# Editing a nanobody against a MafI family immunity protein

The target was a MafI family immunity protein from Xanthomonas.

Target sequence: MSIYMTTIKIISLIQKFSDRLNKILIEGVLDYVNNGEAKLAFEILCDHLSEYEINISSSEYNEAAELALQLGFEMKNPPFKYLEQLKNDGVTDLT

Starting nanobody, numbered sequentially along the chain: DVQLVESGGGLVQPGGSLRLSCAASGRTDSIEVQGWFRQAPGKEREFIGAIELSPPTFYYALSEYGRFTISRDNSKNTLYLQMNSLRPEDTAVYYCAALVVLSYSDETVKLYWGQGTLVTVSS

Co-folded model of the target and the binder:
Amino acid sequence: MSIYMTTIKIISLIQKFSDRLNKILIEGVLDYVNNGEAKLAFEILCDHLSEYEINISSSEYNEAAELALQLGFEMKNPPFKYLEQLKNDGVTDLT
Amino acid sequence: DVQLVESGGGLVQPGGSLRLSCAASGRTDSIEVQGWFRQAPGKEREFIGAIELSPPTFYYALSEYGRFTISRDNSKNTLYLQMNSLRPEDTAVYYCAALVVLSYSDETVKLYWGQGTLVTVSS
Repeated sequence: MSIYMTTIKIISLIQKFSDRLNKILIEGVLDYVNNGEAKLAFEILCDHLSEYEINISSSEYNEAAELALQLGFEMKNPPFKYLEQLKNDGVTDLT
Repeated sequence: DVQLVESGGGLVQPGGSLRLSCAASGRTDSIEVQGWFRQAPGKEREFIGAIELSPPTFYYALSEYGRFTISRDNSKNTLYLQMNSLRPEDTAVYYCAALVVLSYSDETVKLYWGQGTLVTVSS
């Protein structure tokens, strides 16, 4: 999968959290993507999810884990290591 | 600059079909990905699917279960979204997006959006 399609998937994931994260935070993360910093944007998104203890679905966790590996991150490292504990399968991801 | 113009939205009954178009103009030779998103009232913008142009590769959000199909006419720089078995939950403004590479050497990109086309699914 190319870096360009990976960038689209990062944008898609960011937008899934626009009702769960502060709008200013979402806009800030998207601004990093638009300025050629998609990898950094994804890392910051995951840091925000962890910091604000945002409930995420198993589907959302798997999507984030796939992107992290594609971008060369290790799931044992912060912020990614904190994502698994955010899973709450009572939150249905319908997208 | 790239300009994206969506068309084909409208009112359709549940179970119906609709084909959306997204014509790209301007500096279209630097488009690497073109795709569809939608935003229902009061909800976040949602990814539907996209095509990477070189080589052509299609990606879809799993929630569609094969009801939506993306295609592209490269000679017209036009992306299509064929929507079948429409449901009231599909009511949204549908947006076309294009990821344009501004600099290949430092991988600077910009995402361009169309103005959207409204699809209303209602009996």

Every structure described here, and every gain, loss or tie in binding, was computed rather than measured.

## Trial 1: V33I+Y59D+V101W

Built into the starting design, the first incumbent, V33I+Y59D+V101W loosened predicted binding. The binder's V33, in CDR1, had rested against target Y4, M5 and I8. Its Y59, in CDR2, had met target M1, M5 and K9, and its V101, in CDR3, had met target Y4. The variant could not be placed reliably, so whether the added bulk or the new charge mattered remained unclear.

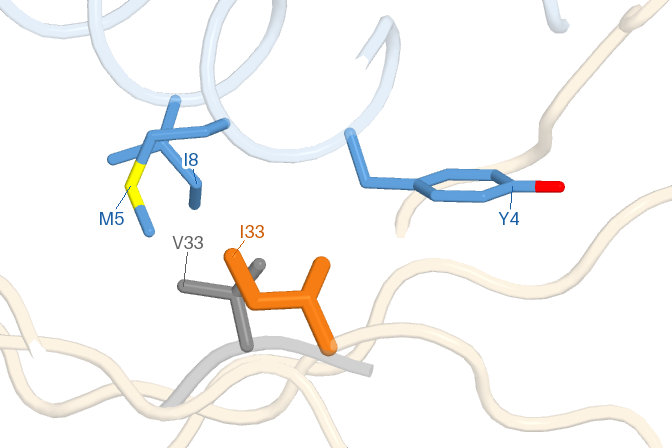
V33I beside target Y4, M5 and I8, with the old side chain in gray, the new one in orange and target residues in blue. Throughout, dashed lines are the polar contacts of just the one model drawn; some don't hold up in repeat predictions, and the text doesn't count them.

## Trial 2: E32K+Y104P+V109L

The modelled grip of the E32K+Y104P+V109L variant neither tightened nor loosened. Binder position 32 kept leaning on target Y4 despite the reversed charge, suggesting that this contact depended little on charge. In CDR3, proline gave up a faint contact with target Y4, while the longer leucine reached target T7 as well as Y4. The incumbent stayed.

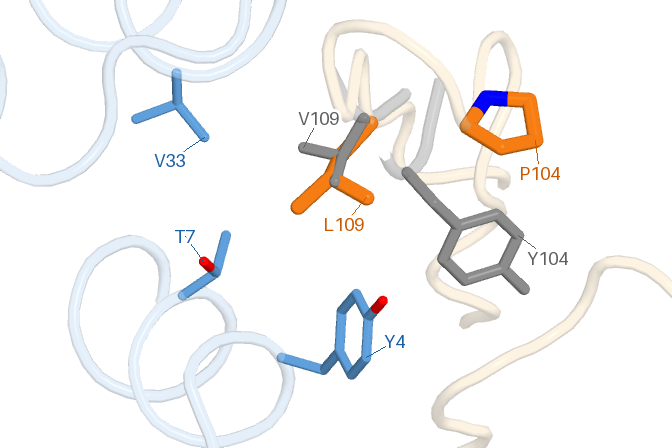
V109L and Y104P with target Y4, T7 and V33.

## Trial 3: P55T+E107G+T108R

With P55T+E107G+T108R, predicted binding moved upward. In CDR3, T108 had only grazed target G36, whereas the long arginine lay against target N35. Binder position 107 stayed at the fringe, and position 55 had no lasting contact before or after. Losing an acid and gaining a base may have suited a target loop that carries E37, though no edit was tested alone. All three were carried forward.

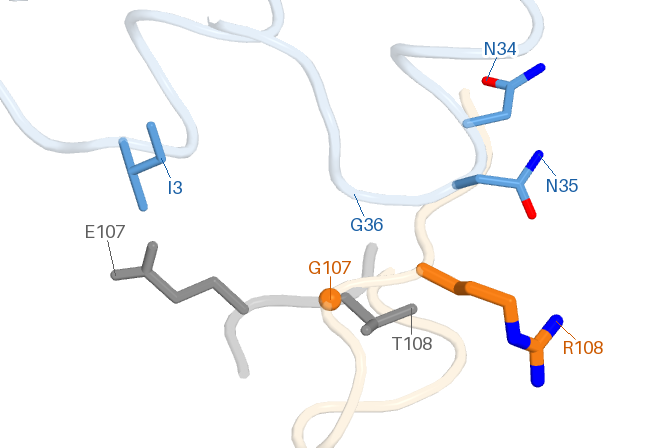
T108R and E107G with target I3, N34, N35 and G36.

## Trial 4: T57S+G107H

T57S+G107H was predicted to be favorable for binding. Where glycine had skimmed target N35 and G36, histidine settled against target I3 and Y4 and hydrogen-bonded to Y4. A ring able to do both plausibly mattered more than the binder's S57, which merely brushed target M5. Binder Y104 and V109 also gained packing against target Y4, and framework E44 formed a salt bridge with target R20. Both edits joined the incumbent.

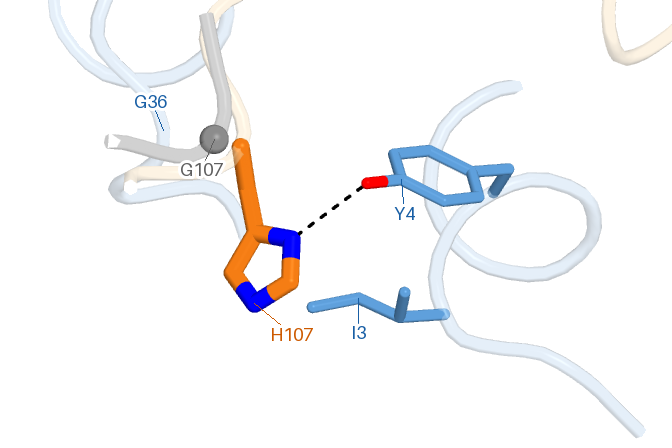
G107H with target I3, Y4 and G36.

## Trial 5: I51L+D106S+R108L

Computationally, the binder carrying I51L+D106S+R108L bound less well than the incumbent. Binder positions 51 and 106 remained marginal, and L108 met target N35 as arginine had. Nearby, however, the binder's H107 lost its packing against target Y4, and its V109 lost a backbone hydrogen bond with target N34. The cost may have come from unsettling CDR3, and the edits were dropped.

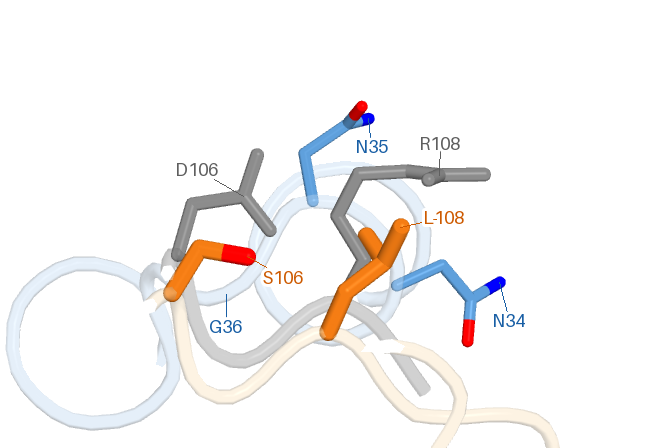
R108L and D106S with target N34, N35 and G36.

## Trial 6: H107G+V109L

Introduced into the incumbent, H107G+V109L weakened predicted binding. Glycine, having no side chain, gave up histidine's packing against target I3 and Y4 and its hydrogen bond to Y4. Leucine reached target T7 but lost valine's contact with target V33 and the backbone bond to target N34. V109L had been part of a neutral set in trial 2, which hinted that histidine was the greater loss, although the loop had changed since then.

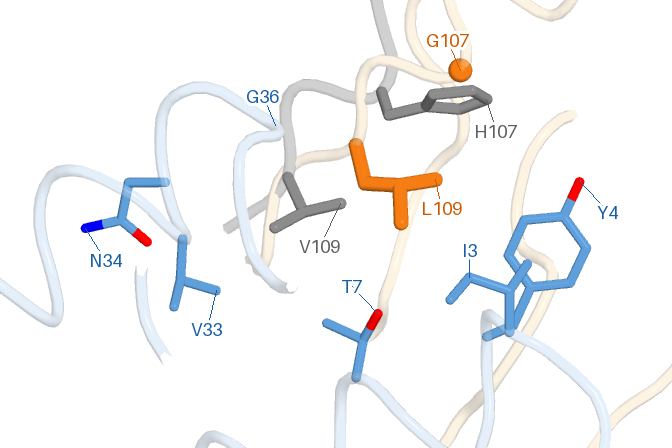
V109L and H107G with target I3, Y4, T7, V33, N34 and G36.

## Trial 7: F58I

The predicted grip of the F58I variant tightened, and it became the incumbent. Neither side chain at this CDR2 position held a lasting contact with the target, so direct contacts did not explain the gain. Framework F47 picked up packing against target S12, perhaps because the smaller isoleucine let neighboring binder residues settle differently.

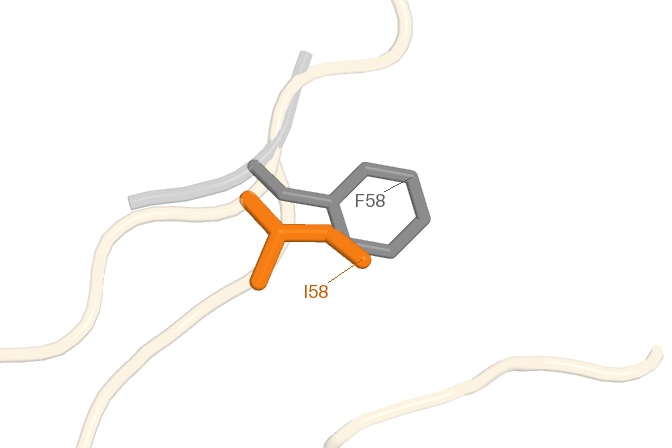
F58I, with no target residue near enough to be drawn.

## Trial 8: Y59G+V101W

For Y59G+V101W, computed binding went sharply downward. The binder's tyrosine had spanned target M1, M5 and K9, and glycine left just a trace of the M5 contact. Tryptophan still met target Y4, but binder Y104 lost its packing there, and H107 lost both target I3 and its hydrogen bond to Y4. Stripping surface from CDR2 and crowding CDR3 could each have contributed.

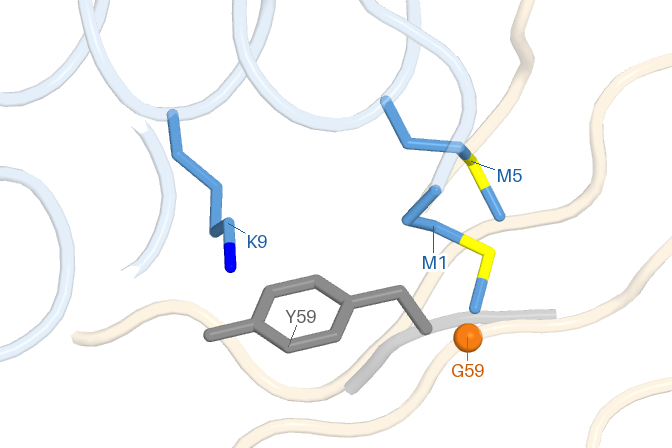
Y59G with target M1, M5 and K9.

## Trial 9: I58T+V101L

I58T+V101L was unfavorable for modelled binding. Binder position 58 still made no stable contact, and L101 lay against target Y4 as valine had. Yet binder Y104 and H107 lost the same contacts as in trial 8, suggesting that a larger residue at 101 displaced its neighbors. The threonine could not be cleared either, since trial 7 had shown that position 58 mattered without touching the target.

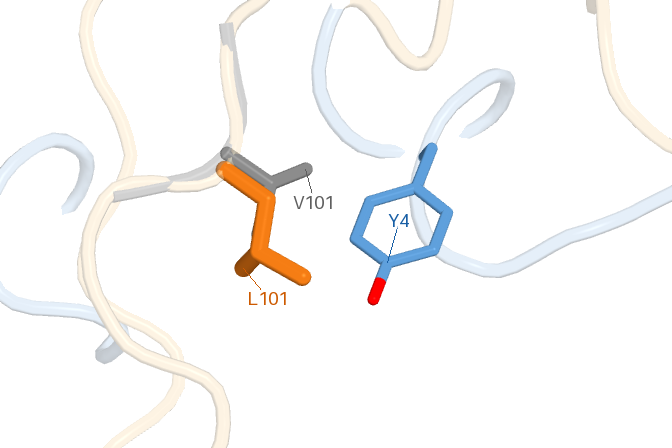
V101L with target Y4.

## Trial 10: E32L+V101I+R108S

In the calculations, the binder carrying E32L+V101I+R108S bound far less well than the incumbent. Its L32 and S108 kept their respective contacts with target Y4 and N35, but I101 came away from Y4. Once again binder Y104 and H107 lost contacts with target Y4 and I3. Even one extra carbon at 101 may have fitted poorly, though removing arginine's charge was another possible cause.

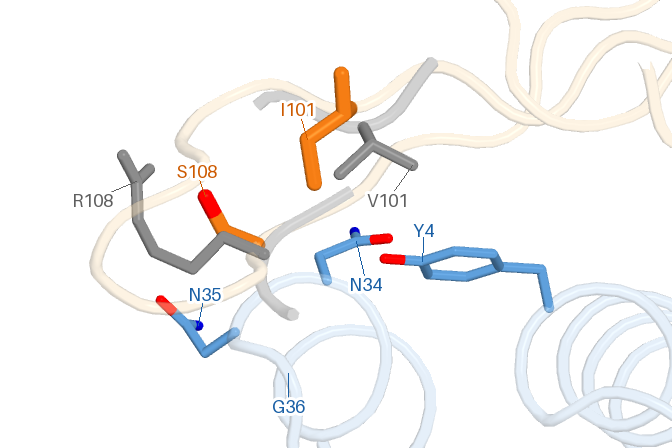
R108S and V101I with target Y4, N34, N35 and G36.

## Trial 11: S57R+Y59H+Y104A

Engineered into the incumbent, S57R+Y59H+Y104A greatly loosened predicted binding. Arginine, like serine before it, only grazed target M5. Histidine kept target M1 and M5 but no longer reached K9, and alanine retained little of tyrosine's contact with target Y4. The hydrogen bond from binder H107 to Y4 went too. Shrinking two aromatic side chains probably left the start of the target's first helix less well covered.

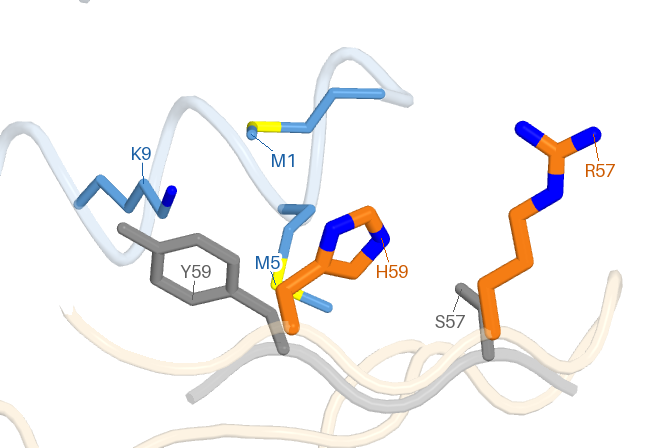
Y59H and S57R with target M1, M5 and K9.

## Trial 12: A50L+Y104I+H107M

The computed grip of the A50L+Y104I+H107M variant loosened. The binder shifted, with L50 still against target M5 and I104 just brushing target I3. Methionine found target I3, T6 and L71 but did not replace histidine's hydrogen bond to Y4. Although binder E32 gained its own bond to Y4, binder V33 came off target M5 and I8. The new contacts apparently did not repay the lost ones.

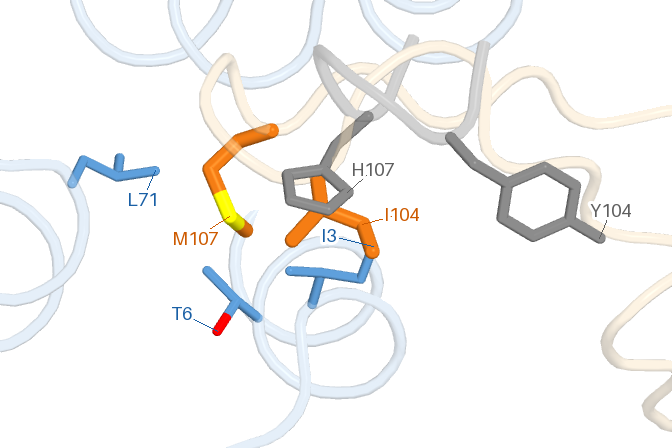
H107M and Y104I with target I3, T6 and L71, the old binder laid onto the new pose.

## Trial 13: Y104I+V109T

Predicted binding went down with Y104I+V109T. Threonine, close to valine in shape, preserved both the packing against target Y4 and the backbone bond with target N34. Isoleucine lost the contact that the binder's tyrosine had made with Y4, making it the likelier cause. Elsewhere, binder L99 took over from F37 at target I8, and binder H107 left target I3.

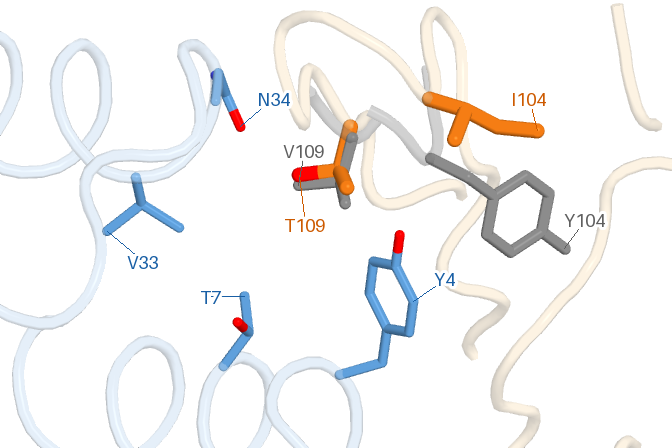
V109T and Y104I with target Y4, T7, V33 and N34.

## Trial 14: I51V+S103I+V109Y

I51V+S103I+V109Y was computed to be strongly unfavorable for binding. Binder positions 51 and 103 had little contact to lose. At 109, tyrosine exchanged target Y4 and the backbone bond with N34 for target T7 and a hydrogen bond to the backbone of target V33. Binder Y104, H107 and R108 all lost packing, as might happen if the large ring pushed CDR3 out of place.

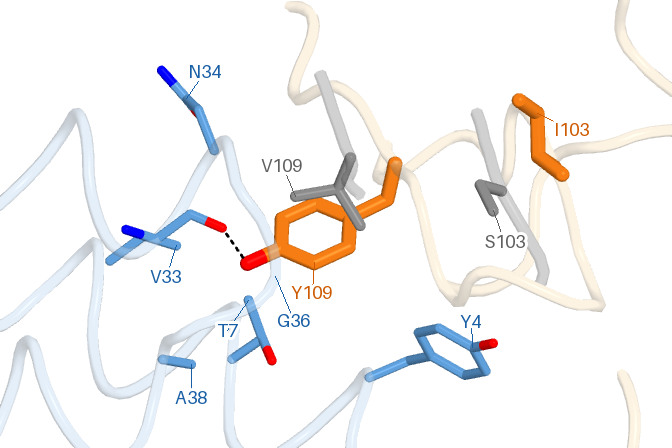
V109Y and S103I with target Y4, T7, V33, N34, G36 and A38.

## Trial 15: A50Y+E52Q+Y59W

The binder carrying A50Y+E52Q+Y59W was predicted to bind much more weakly than the incumbent. In CDR2, A50 and Y59 had both lain against target M5, and E52 had hydrogen-bonded to target S2. Two larger side chains may have overfilled the space around M5, but no dependable pose emerged to check that idea.

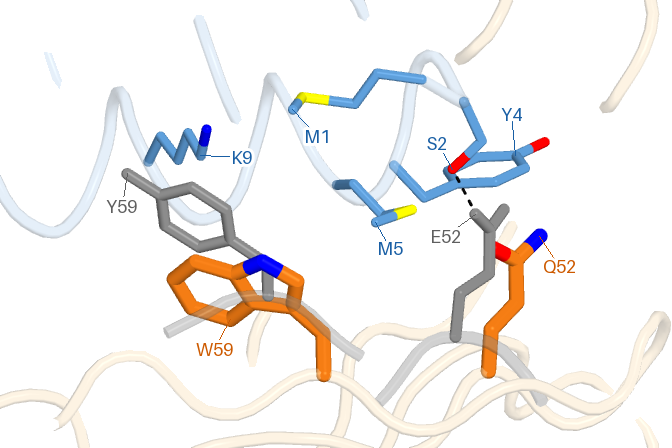
Y59W and E52Q with target M1, S2, Y4, M5 and K9.

## Trial 16: E32G+V33F+Y59R

Added to the incumbent, E32G+V33F+Y59R tightened predicted binding. Phenylalanine met target Y4, M5 and I8 as valine had, offering a broader nonpolar face. Glycine scarcely reached Y4, and arginine kept none of tyrosine's contacts. The binder shifted: its E44, F47 and E52 gained packing against target Q15, M5 and Y4 respectively, while its F37 and F47 left target S12 and its A50 left M5.

The new ring, perhaps given room by the adjacent glycine, may have supported a pose that no longer needed Y59. The edits were not tested separately, and all three were kept.

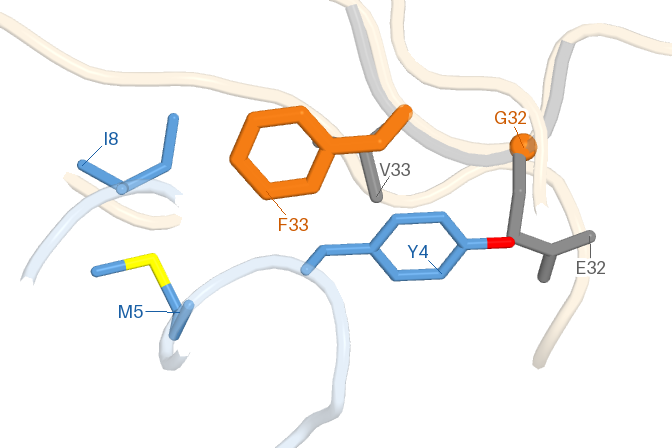
V33F and E32G with target Y4, M5 and I8, the old binder laid onto the new pose.

## Trial 17: G32K+L53W+K110H

The modelled grip of the G32K+L53W+K110H variant loosened dramatically. Binder G32 had only skimmed target Y4, K110 had brushed the target's N34 to G36 stretch, and L53 had made no regular contact. Those faint contacts did not explain the drop, and the variant had no trustworthy pose. Lysine at 32 had been tolerated in trial 2, though beside valine rather than phenylalanine.

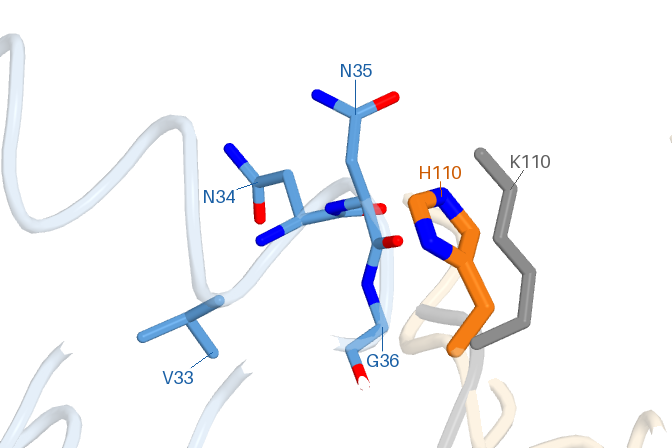
K110H with target V33, N34, N35 and G36, the variant laid onto the earlier design's pose.

## Trial 18: F33V+H107G+V109L

With F33V+H107G+V109L, predicted binding fell steeply. Valine kept target Y4 but lost M5 and I8, and glycine lost target K39 and L71, which had become histidine's partners. Leucine traded target I3 for Y4 and T7 while retaining a backbone bond with target G36. The pose shifted, and binder F47, L99 and V101 lost packing. Removing rings from both CDR1 and CDR3 probably undercut the incumbent's arrangement.

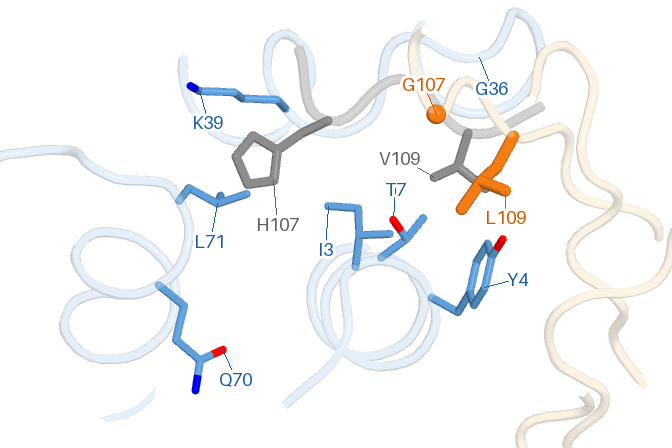
V109L and H107G with target I3, Y4, T7, G36, K39, Q70 and L71.

## The final design

The best design came from trial 16 and was predicted to bind far better than the start. It carried E32G+V33F+P55T+T57S+F58I+Y59R+E107H+T108R, collected in trials 3, 4, 7 and 16, with position 107 passing through glycine.

Final sequence: DVQLVESGGGLVQPGGSLRLSCAASGRTDSIGFQGWFRQAPGKEREFIGAIELSTPSIRYALSEYGRFTISRDNSKNTLYLQMNSLRPEDTAVYYCAALVVLSYSDHRVKLYWGQGTLVTVSS

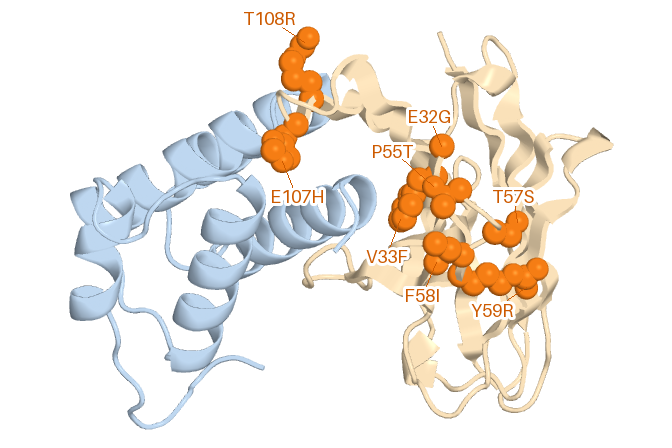
The whole final complex, with the target in pale blue, the binder in pale orange and side chains that differ from the start as orange spheres.

## What this target wants from a binder

The predictions favored close nonpolar packing along the target's first helix, at I3, Y4, M5, T7 and I8. The binder supplied it with an aromatic F33, framework F37 and F47, and L99, V101 and Y104 in CDR3. Hydrogen bonds flanked this patch, from binder Y60 to target S2 and from the backbone of binder R45 to target Q15.

They also favored a CDR3 fitted to the target's N34 to K39 stretch. In the final model, the binder's compact V109 bonded backbone to backbone with target G36, its positive R108 paired with target E37, and its H107 ring lay against target K39 and L71. Binder L111 and W113 engaged target N34. Away from the interface, isoleucine was preferred to phenylalanine at binder position 58, the only edit tested alone.

Changes to avoid, all inferred from combined edits, were enlarging binder A50 or V101, placing a large ring at 109, and replacing Y104, H107 or R108 once they were engaged. Replacing Y59 came with a gain only alongside E32G+V33F and a shifted pose. An edited residue often kept its own contact while its neighbors lost theirs, so the predictions favored side chains that fitted the surrounding loop as well as the target.